Interviewer: The target is a Uma2 family endonuclease from Chloroflexota: MAEITWDLLIAADEAGIKLEIVNGLTTWETFPAARHQKAVYRIQQTIHRIEQSIKPGTNDSSCGCYHYADIYIRFPDGSFKRPDISVYCQDLEDSDEATSEIPEAVIEVVSKGYEAKDAEPSRLFYLSQGVKDVIVYDPVTQAVSHTRRSGTKRLVSPVTILLECGCQAIV

The starting nanobody is: QVQLQESGGGLVQAGGSLRLSCAASGSVSSFSSVGWYRQAPGKQREFVAISLGRFELYAGSVKGRFTISRDNAKNTVYLQMNSLEPEDTAVYYCNVEYELQQYWGQGTQVTVSA

Designer: Everything said here about structures and binding comes from computational prediction, not measurement.

Interviewer: Numbering sequentially along each chain, binder S33 in CDR1 grazes target T26, and binder F55 in CDR2 rests against target I17 and W28. Is predicted binding diminished in the S33Y+F55Y mutant?

Designer: Yes, diminished, so the parent sequence stays. The mutant has no reliable pose, which leaves neither tyrosine clearly responsible.

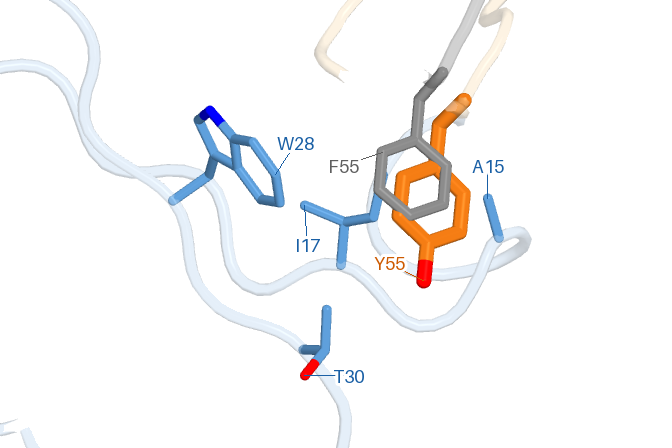
F55Y beside target A15, I17, W28 and T30, with the old side chain gray, the new one orange and target residues blue. Each close-up shows one of several predicted models, with close polar atoms joined by dashes; a bond that most other predictions lack is treated as absent in the text.

Interviewer: Binder I50 in CDR2 just reaches target L8. Binder E97 in CDR3 lies against target L25 and hydrogen-bonds to target T26, including its backbone. What verdict would you give I50V+E97Y?

Designer: Unfavourable; predicted binding goes down, with no dependable placement. A bulky tyrosine probably cannot reproduce the carboxylate's hydrogen bonds, though the two mutations are not separated here.

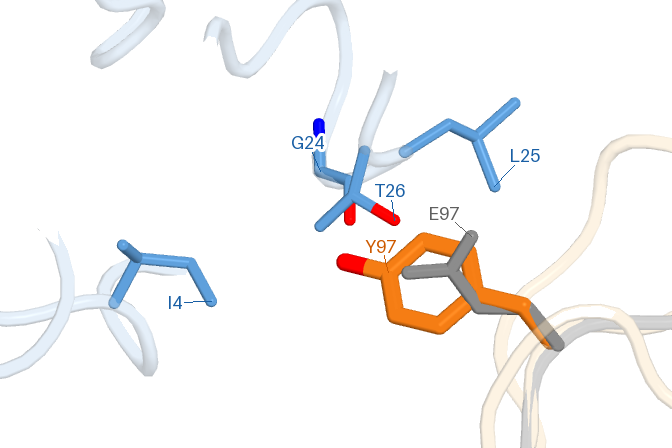
E97Y laid onto the parent's pose, near target I4, G24, L25 and T26.

Interviewer: Binder L52 in CDR2 brushes target L19, T26 and W28, while binder F55 meets target I17 and W28. Does L52I+F55I gain affinity?

Designer: No, it reduces predicted affinity, and the pose is uncertain. Both positions remain hydrophobic, so shape may matter at one or both.

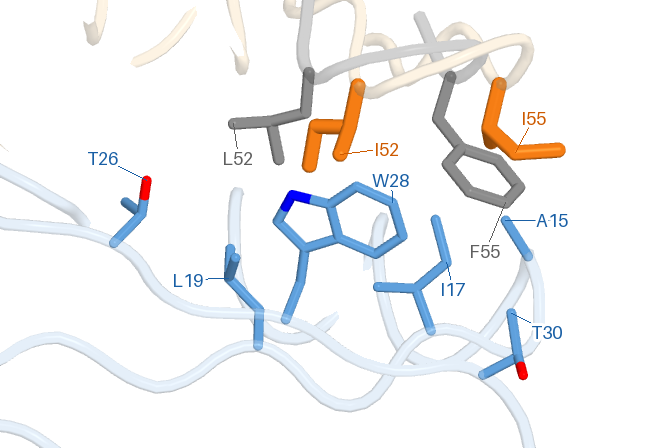
L52I+F55I among target A15, I17, L19, T26, W28 and T30.

Interviewer: F55I+E97K changes the ring against target I17 and W28 and the glutamate bonded to target T26. Is binding preserved?

Designer: No, it's predicted to fall, and no convincing complex emerges. Lysine reverses the charge and cannot accept hydrogen bonds as glutamate does, which may contribute.

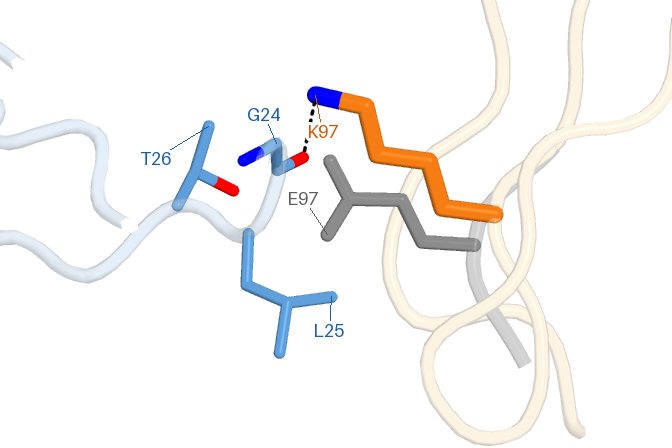
E97K beside target G24, L25 and T26.

Interviewer: In the binder's CDR3, Q101 skims target L25, and Q102 sits against target G24, hydrogen-bonding to its backbone. Does the binder attach better after Q101F+Q102W?

Designer: No, it is expected to attach less well. Two large rings may be hard to accommodate, but there is no trustworthy pose to show it.

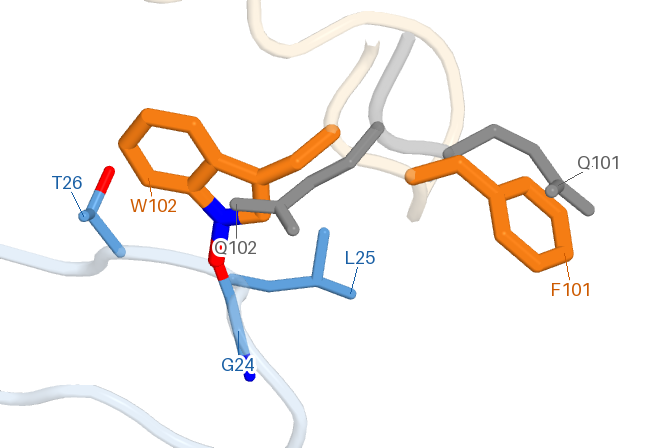
Q101F+Q102W near target G24, L25 and T26.

Interviewer: Binder L57 in CDR2 rests on A11 and A12 in a target helix. Is binding diminished with L57Y?

Designer: Yes, greatly diminished in the prediction, with no reliable placement. Small alanines let the helix approach closely, so I suspect leucine fits where a long phenol ring does not.

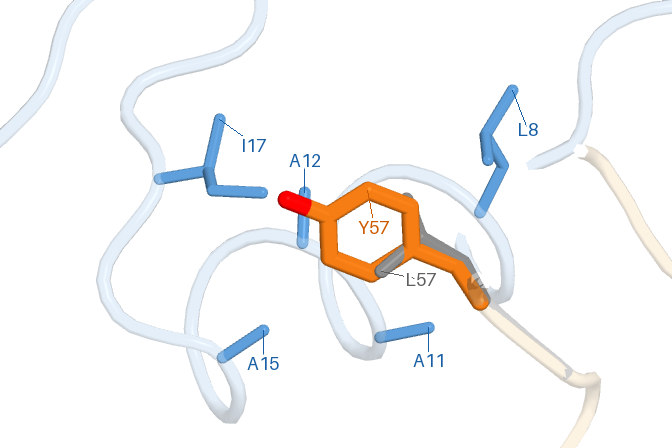
L57Y laid onto the parent's pose, near target L8, A11, A12, A15 and I17.

Interviewer: Binder S33 and I50 only graze target T26 and L8, respectively. What is your verdict on S33T+I50V?

Designer: Favourable; predicted binding goes up, and this becomes the parent sequence. Binder T33 hydrogen-bonds to target T26, and binder V50 nestles against target L8. Binder L52, R54 and L57 also gain packing against target L19, W28 and L8, respectively. Threonine's methyl may orient its hydroxyl while the smaller valine lets the surfaces settle together, but neither can take sole credit.

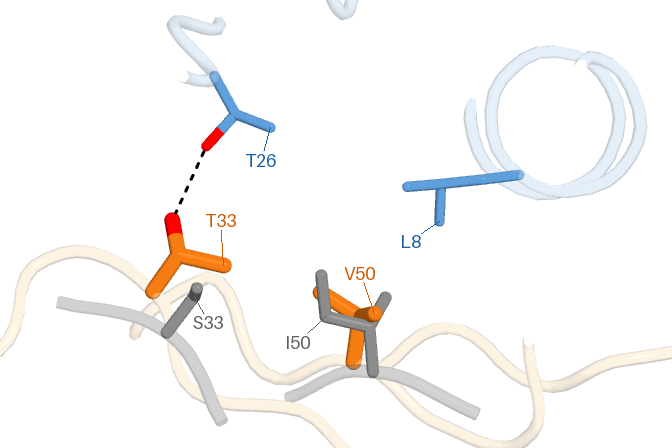
S33T+I50V with target L8 and T26.

Interviewer: Binder R54 in CDR2 now leans on target W28, and binder E97 holds target L25 and T26. Does R54Y+E97Q gain affinity?

Designer: No, computed affinity drops sharply, and the pose is unresolved. Glutamine is close to glutamate in size, so the carboxylate itself may matter, although the tyrosine could also be responsible.

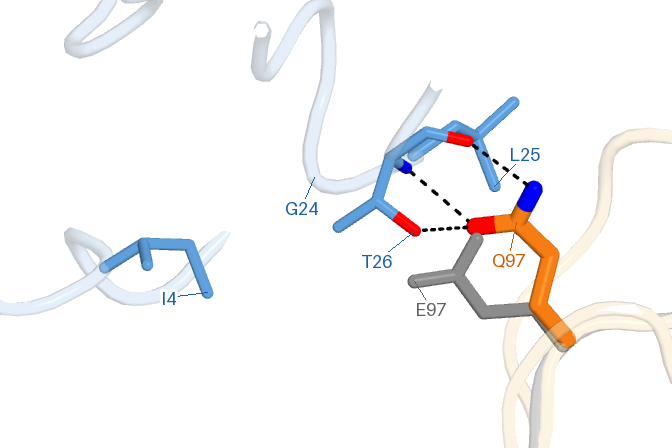
E97Q beside target I4, G24, L25 and T26.

Interviewer: Binder Q101 has only a glancing contact with target L25. Is binding preserved with Q101R?

Designer: Yes, predicted binding is essentially preserved, and the parent sequence keeps glutamine. Arginine also just brushes target L25, suggesting a peripheral position.

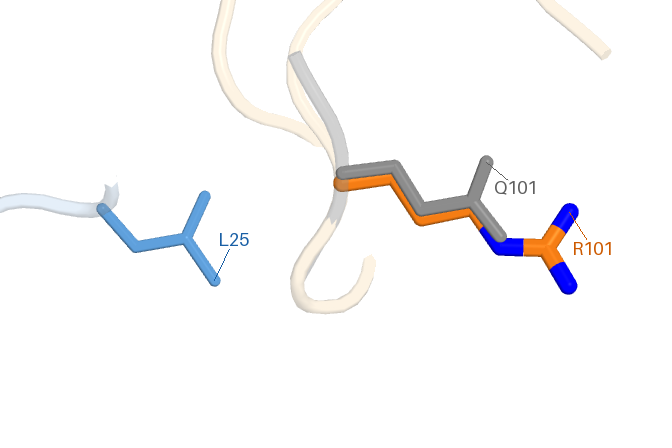
Q101R next to target L25.

Interviewer: Binder F55 covers target I17, W28 and T30, and binder L57 covers target L8, A11 and A12. Does F55D+L57P attach better?

Designer: No, it is modelled to attach far less well, with no credible pose. Aspartate brings charge to a largely hydrophobic patch, and proline may distort the backbone; either could hurt.

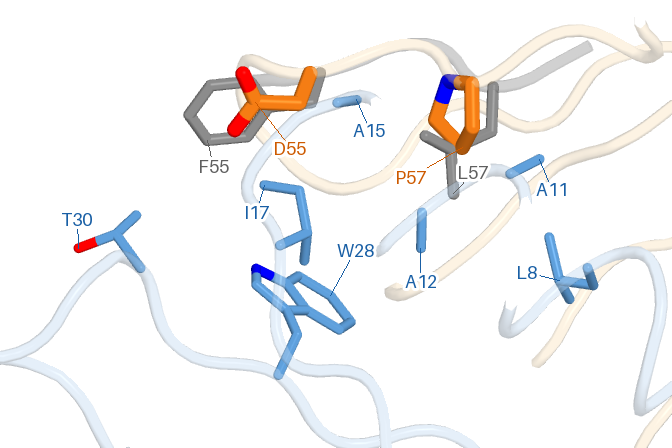
F55D+L57P among target L8, A11, A12, A15, I17, W28 and T30.

Interviewer: Binder R54 lies against target W28. Is binding diminished with R54I?

Designer: No, predicted binding is enhanced, and R54I joins the parent sequence. Isoleucine meets the same tryptophan, so the contacts alone don't explain the gain. A compact, uncharged side chain may suit that ring at less cost in flexibility and lost hydration.

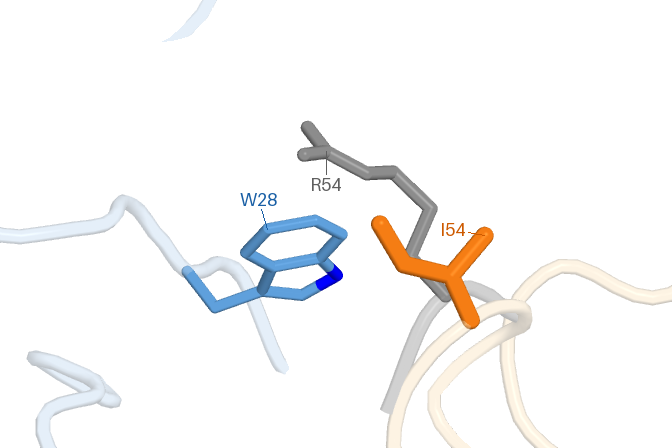
R54I next to target W28.

Interviewer: Binder L57 sits on target L8, A11 and A12, and binder E97 bonds to target T26. What verdict does L57F+E97S get?

Designer: Strongly unfavourable; expected binding goes far down, and no pose is dependable. Phenylalanine may crowd the helix, as suspected for tyrosine, and serine may be too short to reach target T26.

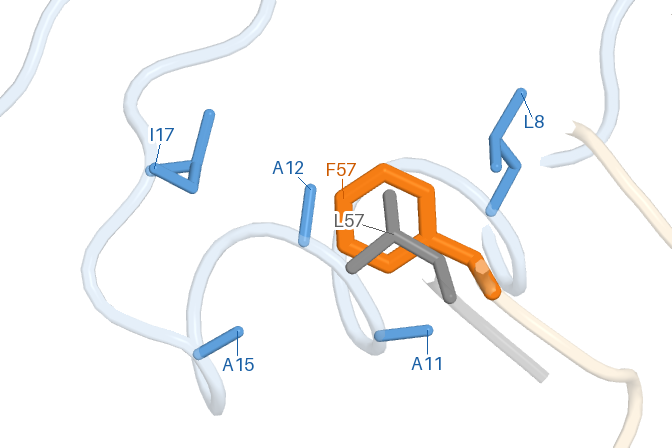
L57F beside target L8, A11, A12, A15 and I17.

Interviewer: L57A+E97A trims those same side chains, which meet the target's helix and its L25 and T26. Is that a gain in affinity?

Designer: No, predicted affinity is much reduced, with no settled pose. Alanine is unlikely to crowd anything, so this points to lost packing, lost hydrogen bonds or both.

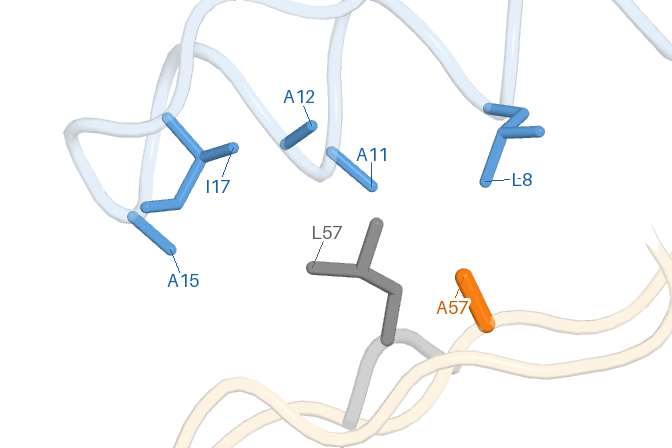
L57A beside target L8, A11, A12, A15 and I17.

Interviewer: Binder T33 and E97 both hydrogen-bond to target T26. Is binding preserved with T33V+E97R?

Designer: No, it's greatly reduced in the prediction, and the binder cannot be placed reliably. Valine lacks the hydroxyl and arginine replaces an acceptor with a long, positive donor, so both links are plausibly lost.

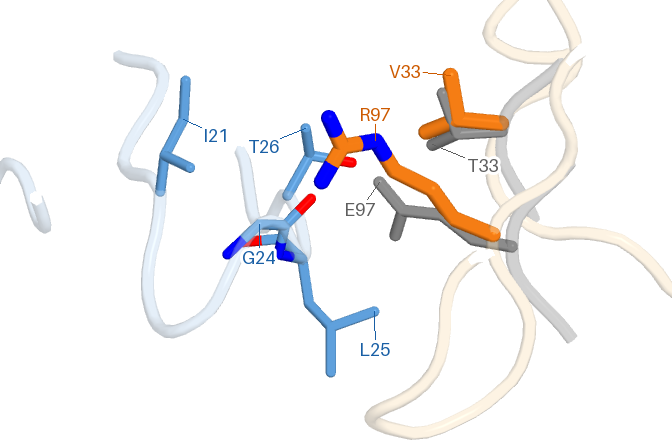
T33V+E97R laid onto the parent's pose, near target I21, G24, L25 and T26.

Interviewer: Binder T33 bonds to target T26, and binder Q102 to the backbone of target G24. Does the binder attach better after T33S+Q102A?

Designer: No, it is predicted to attach less well. Both hydrogen bonds give way to faint contacts, and binder L52 and I54 lose their packing against target L19 and W28, respectively. That partly reverses the gains of S33T+I50V, so I suspect the serine, though it is not isolated.

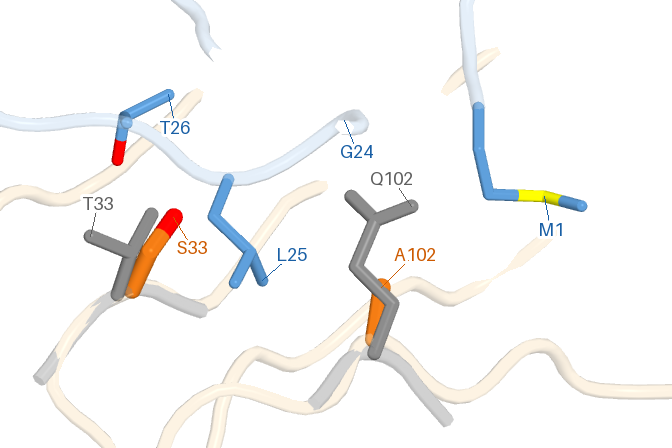
T33S+Q102A near target M1, G24, L25 and T26.

Interviewer: Binder L57 presses on target L8, A11 and A12, while binder L100 in CDR3 now hardly reaches target L25. Is binding diminished with L57H+L100R?

Designer: Yes, computed binding is severely diminished, with no convincing pose. A polar ring probably suits that nonpolar helix face poorly, and the arginine may add to the loss.

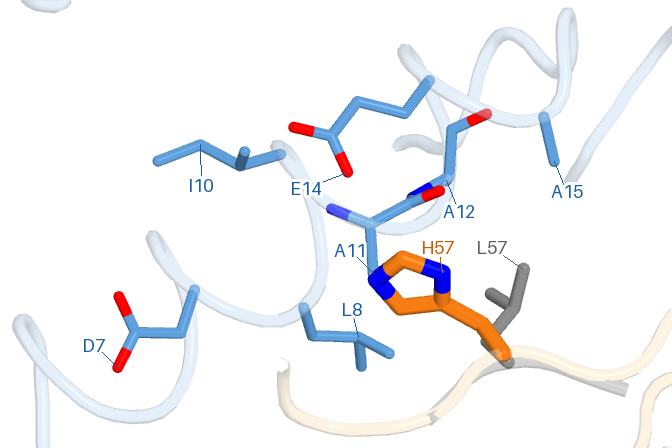
L57H laid onto the parent's pose, near target D7, L8, I10, A11, A12, E14 and A15.

Interviewer: Binder L52 is tucked against target I17, L19 and W28, and binder Q101 skims target L25. What is the verdict on L52I+Q101R?

Designer: Unfavourable; predicted binding falls steeply. Binder I52 keeps only target W28, binder I54 loses its packing on that ring, and the arginine remains marginal. Since Q101R alone is neutral in an earlier parent sequence, L52I is the likelier cause. Branching nearer the backbone may spoil the fit.

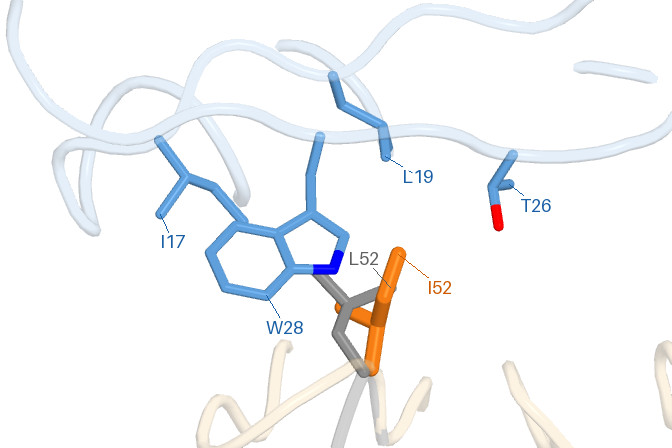
L52I among target I17, L19, T26 and W28.

Interviewer: Binder F55 contacts target I17, W28 and T30, and binder Q102 bonds to the backbone of target G24. Does F55V+Q102A gain affinity?

Designer: Yes, predicted affinity improves, and this becomes the parent sequence. Valine only grazes target A15 and I17, and alanine target G24 and L25, but binder framework residue W104 now rests on target M1. Smaller side chains may let the binder reseat itself, though the contacts don't fully explain the gain or assign it to either mutation.

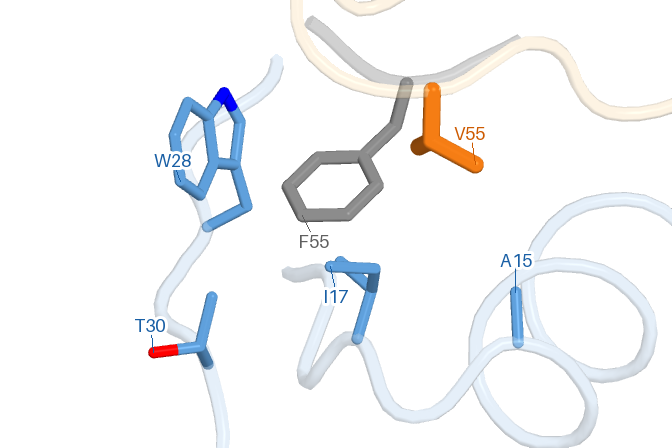
F55V beside target A15, I17, W28 and T30.

Interviewer: Which design is best overall?

Designer: The one carrying S33T+I50V+R54I+F55V+Q102A, which is predicted to bind far better than the start and has a confidently modelled interface: QVQLQESGGGLVQAGGSLRLSCAASGSVSSFSTVGWYRQAPGKQREFVAVSLGIVELYAGSVKGRFTISRDNAKNTVYLQMNSLEPEDTAVYYCNVEYELQAYWGQGTQVTVSA

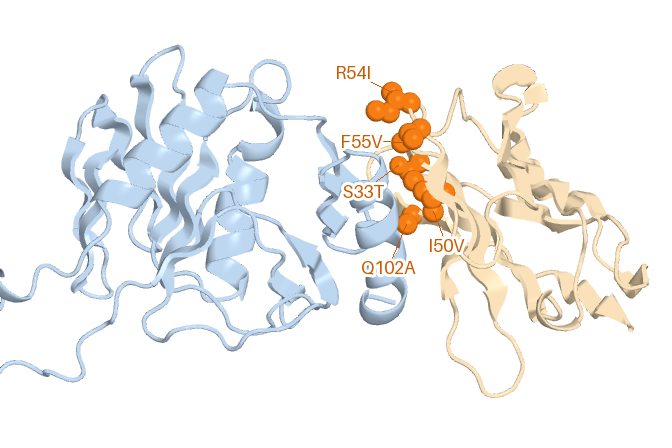
The whole final complex, with the target pale blue, the binder pale orange and side chains that differ from the start as orange spheres.

Interviewer: What does this target want from a binder?

Designer: The predictions favour closely fitted hydrophobic side chains beside a polar anchor. The anchor is target T26, hydrogen-bonded by the hydroxyl of binder T33 and the carboxylate of binder E97. Every mutant replacing that glutamate fares worse, although each carries a second mutation.

Against the target helix, they favour a small valine at binder position 50, meeting target L8, and leucine at 57, spanning target L8, A11 and A12. Around target W28, they favour binder L52 and I54. The unvaried binder framework adds Y37 against target I4, F47 against target D7, L8 and A11, and W104 against target M1.

Binder positions 55 and 102 can be small, at least together, and 101 tolerates arginine. The predictions argue against rings at binder position 57 and, less directly, against proline or alanine there, isoleucine at 52, and giving up the hydrogen bonds to target T26.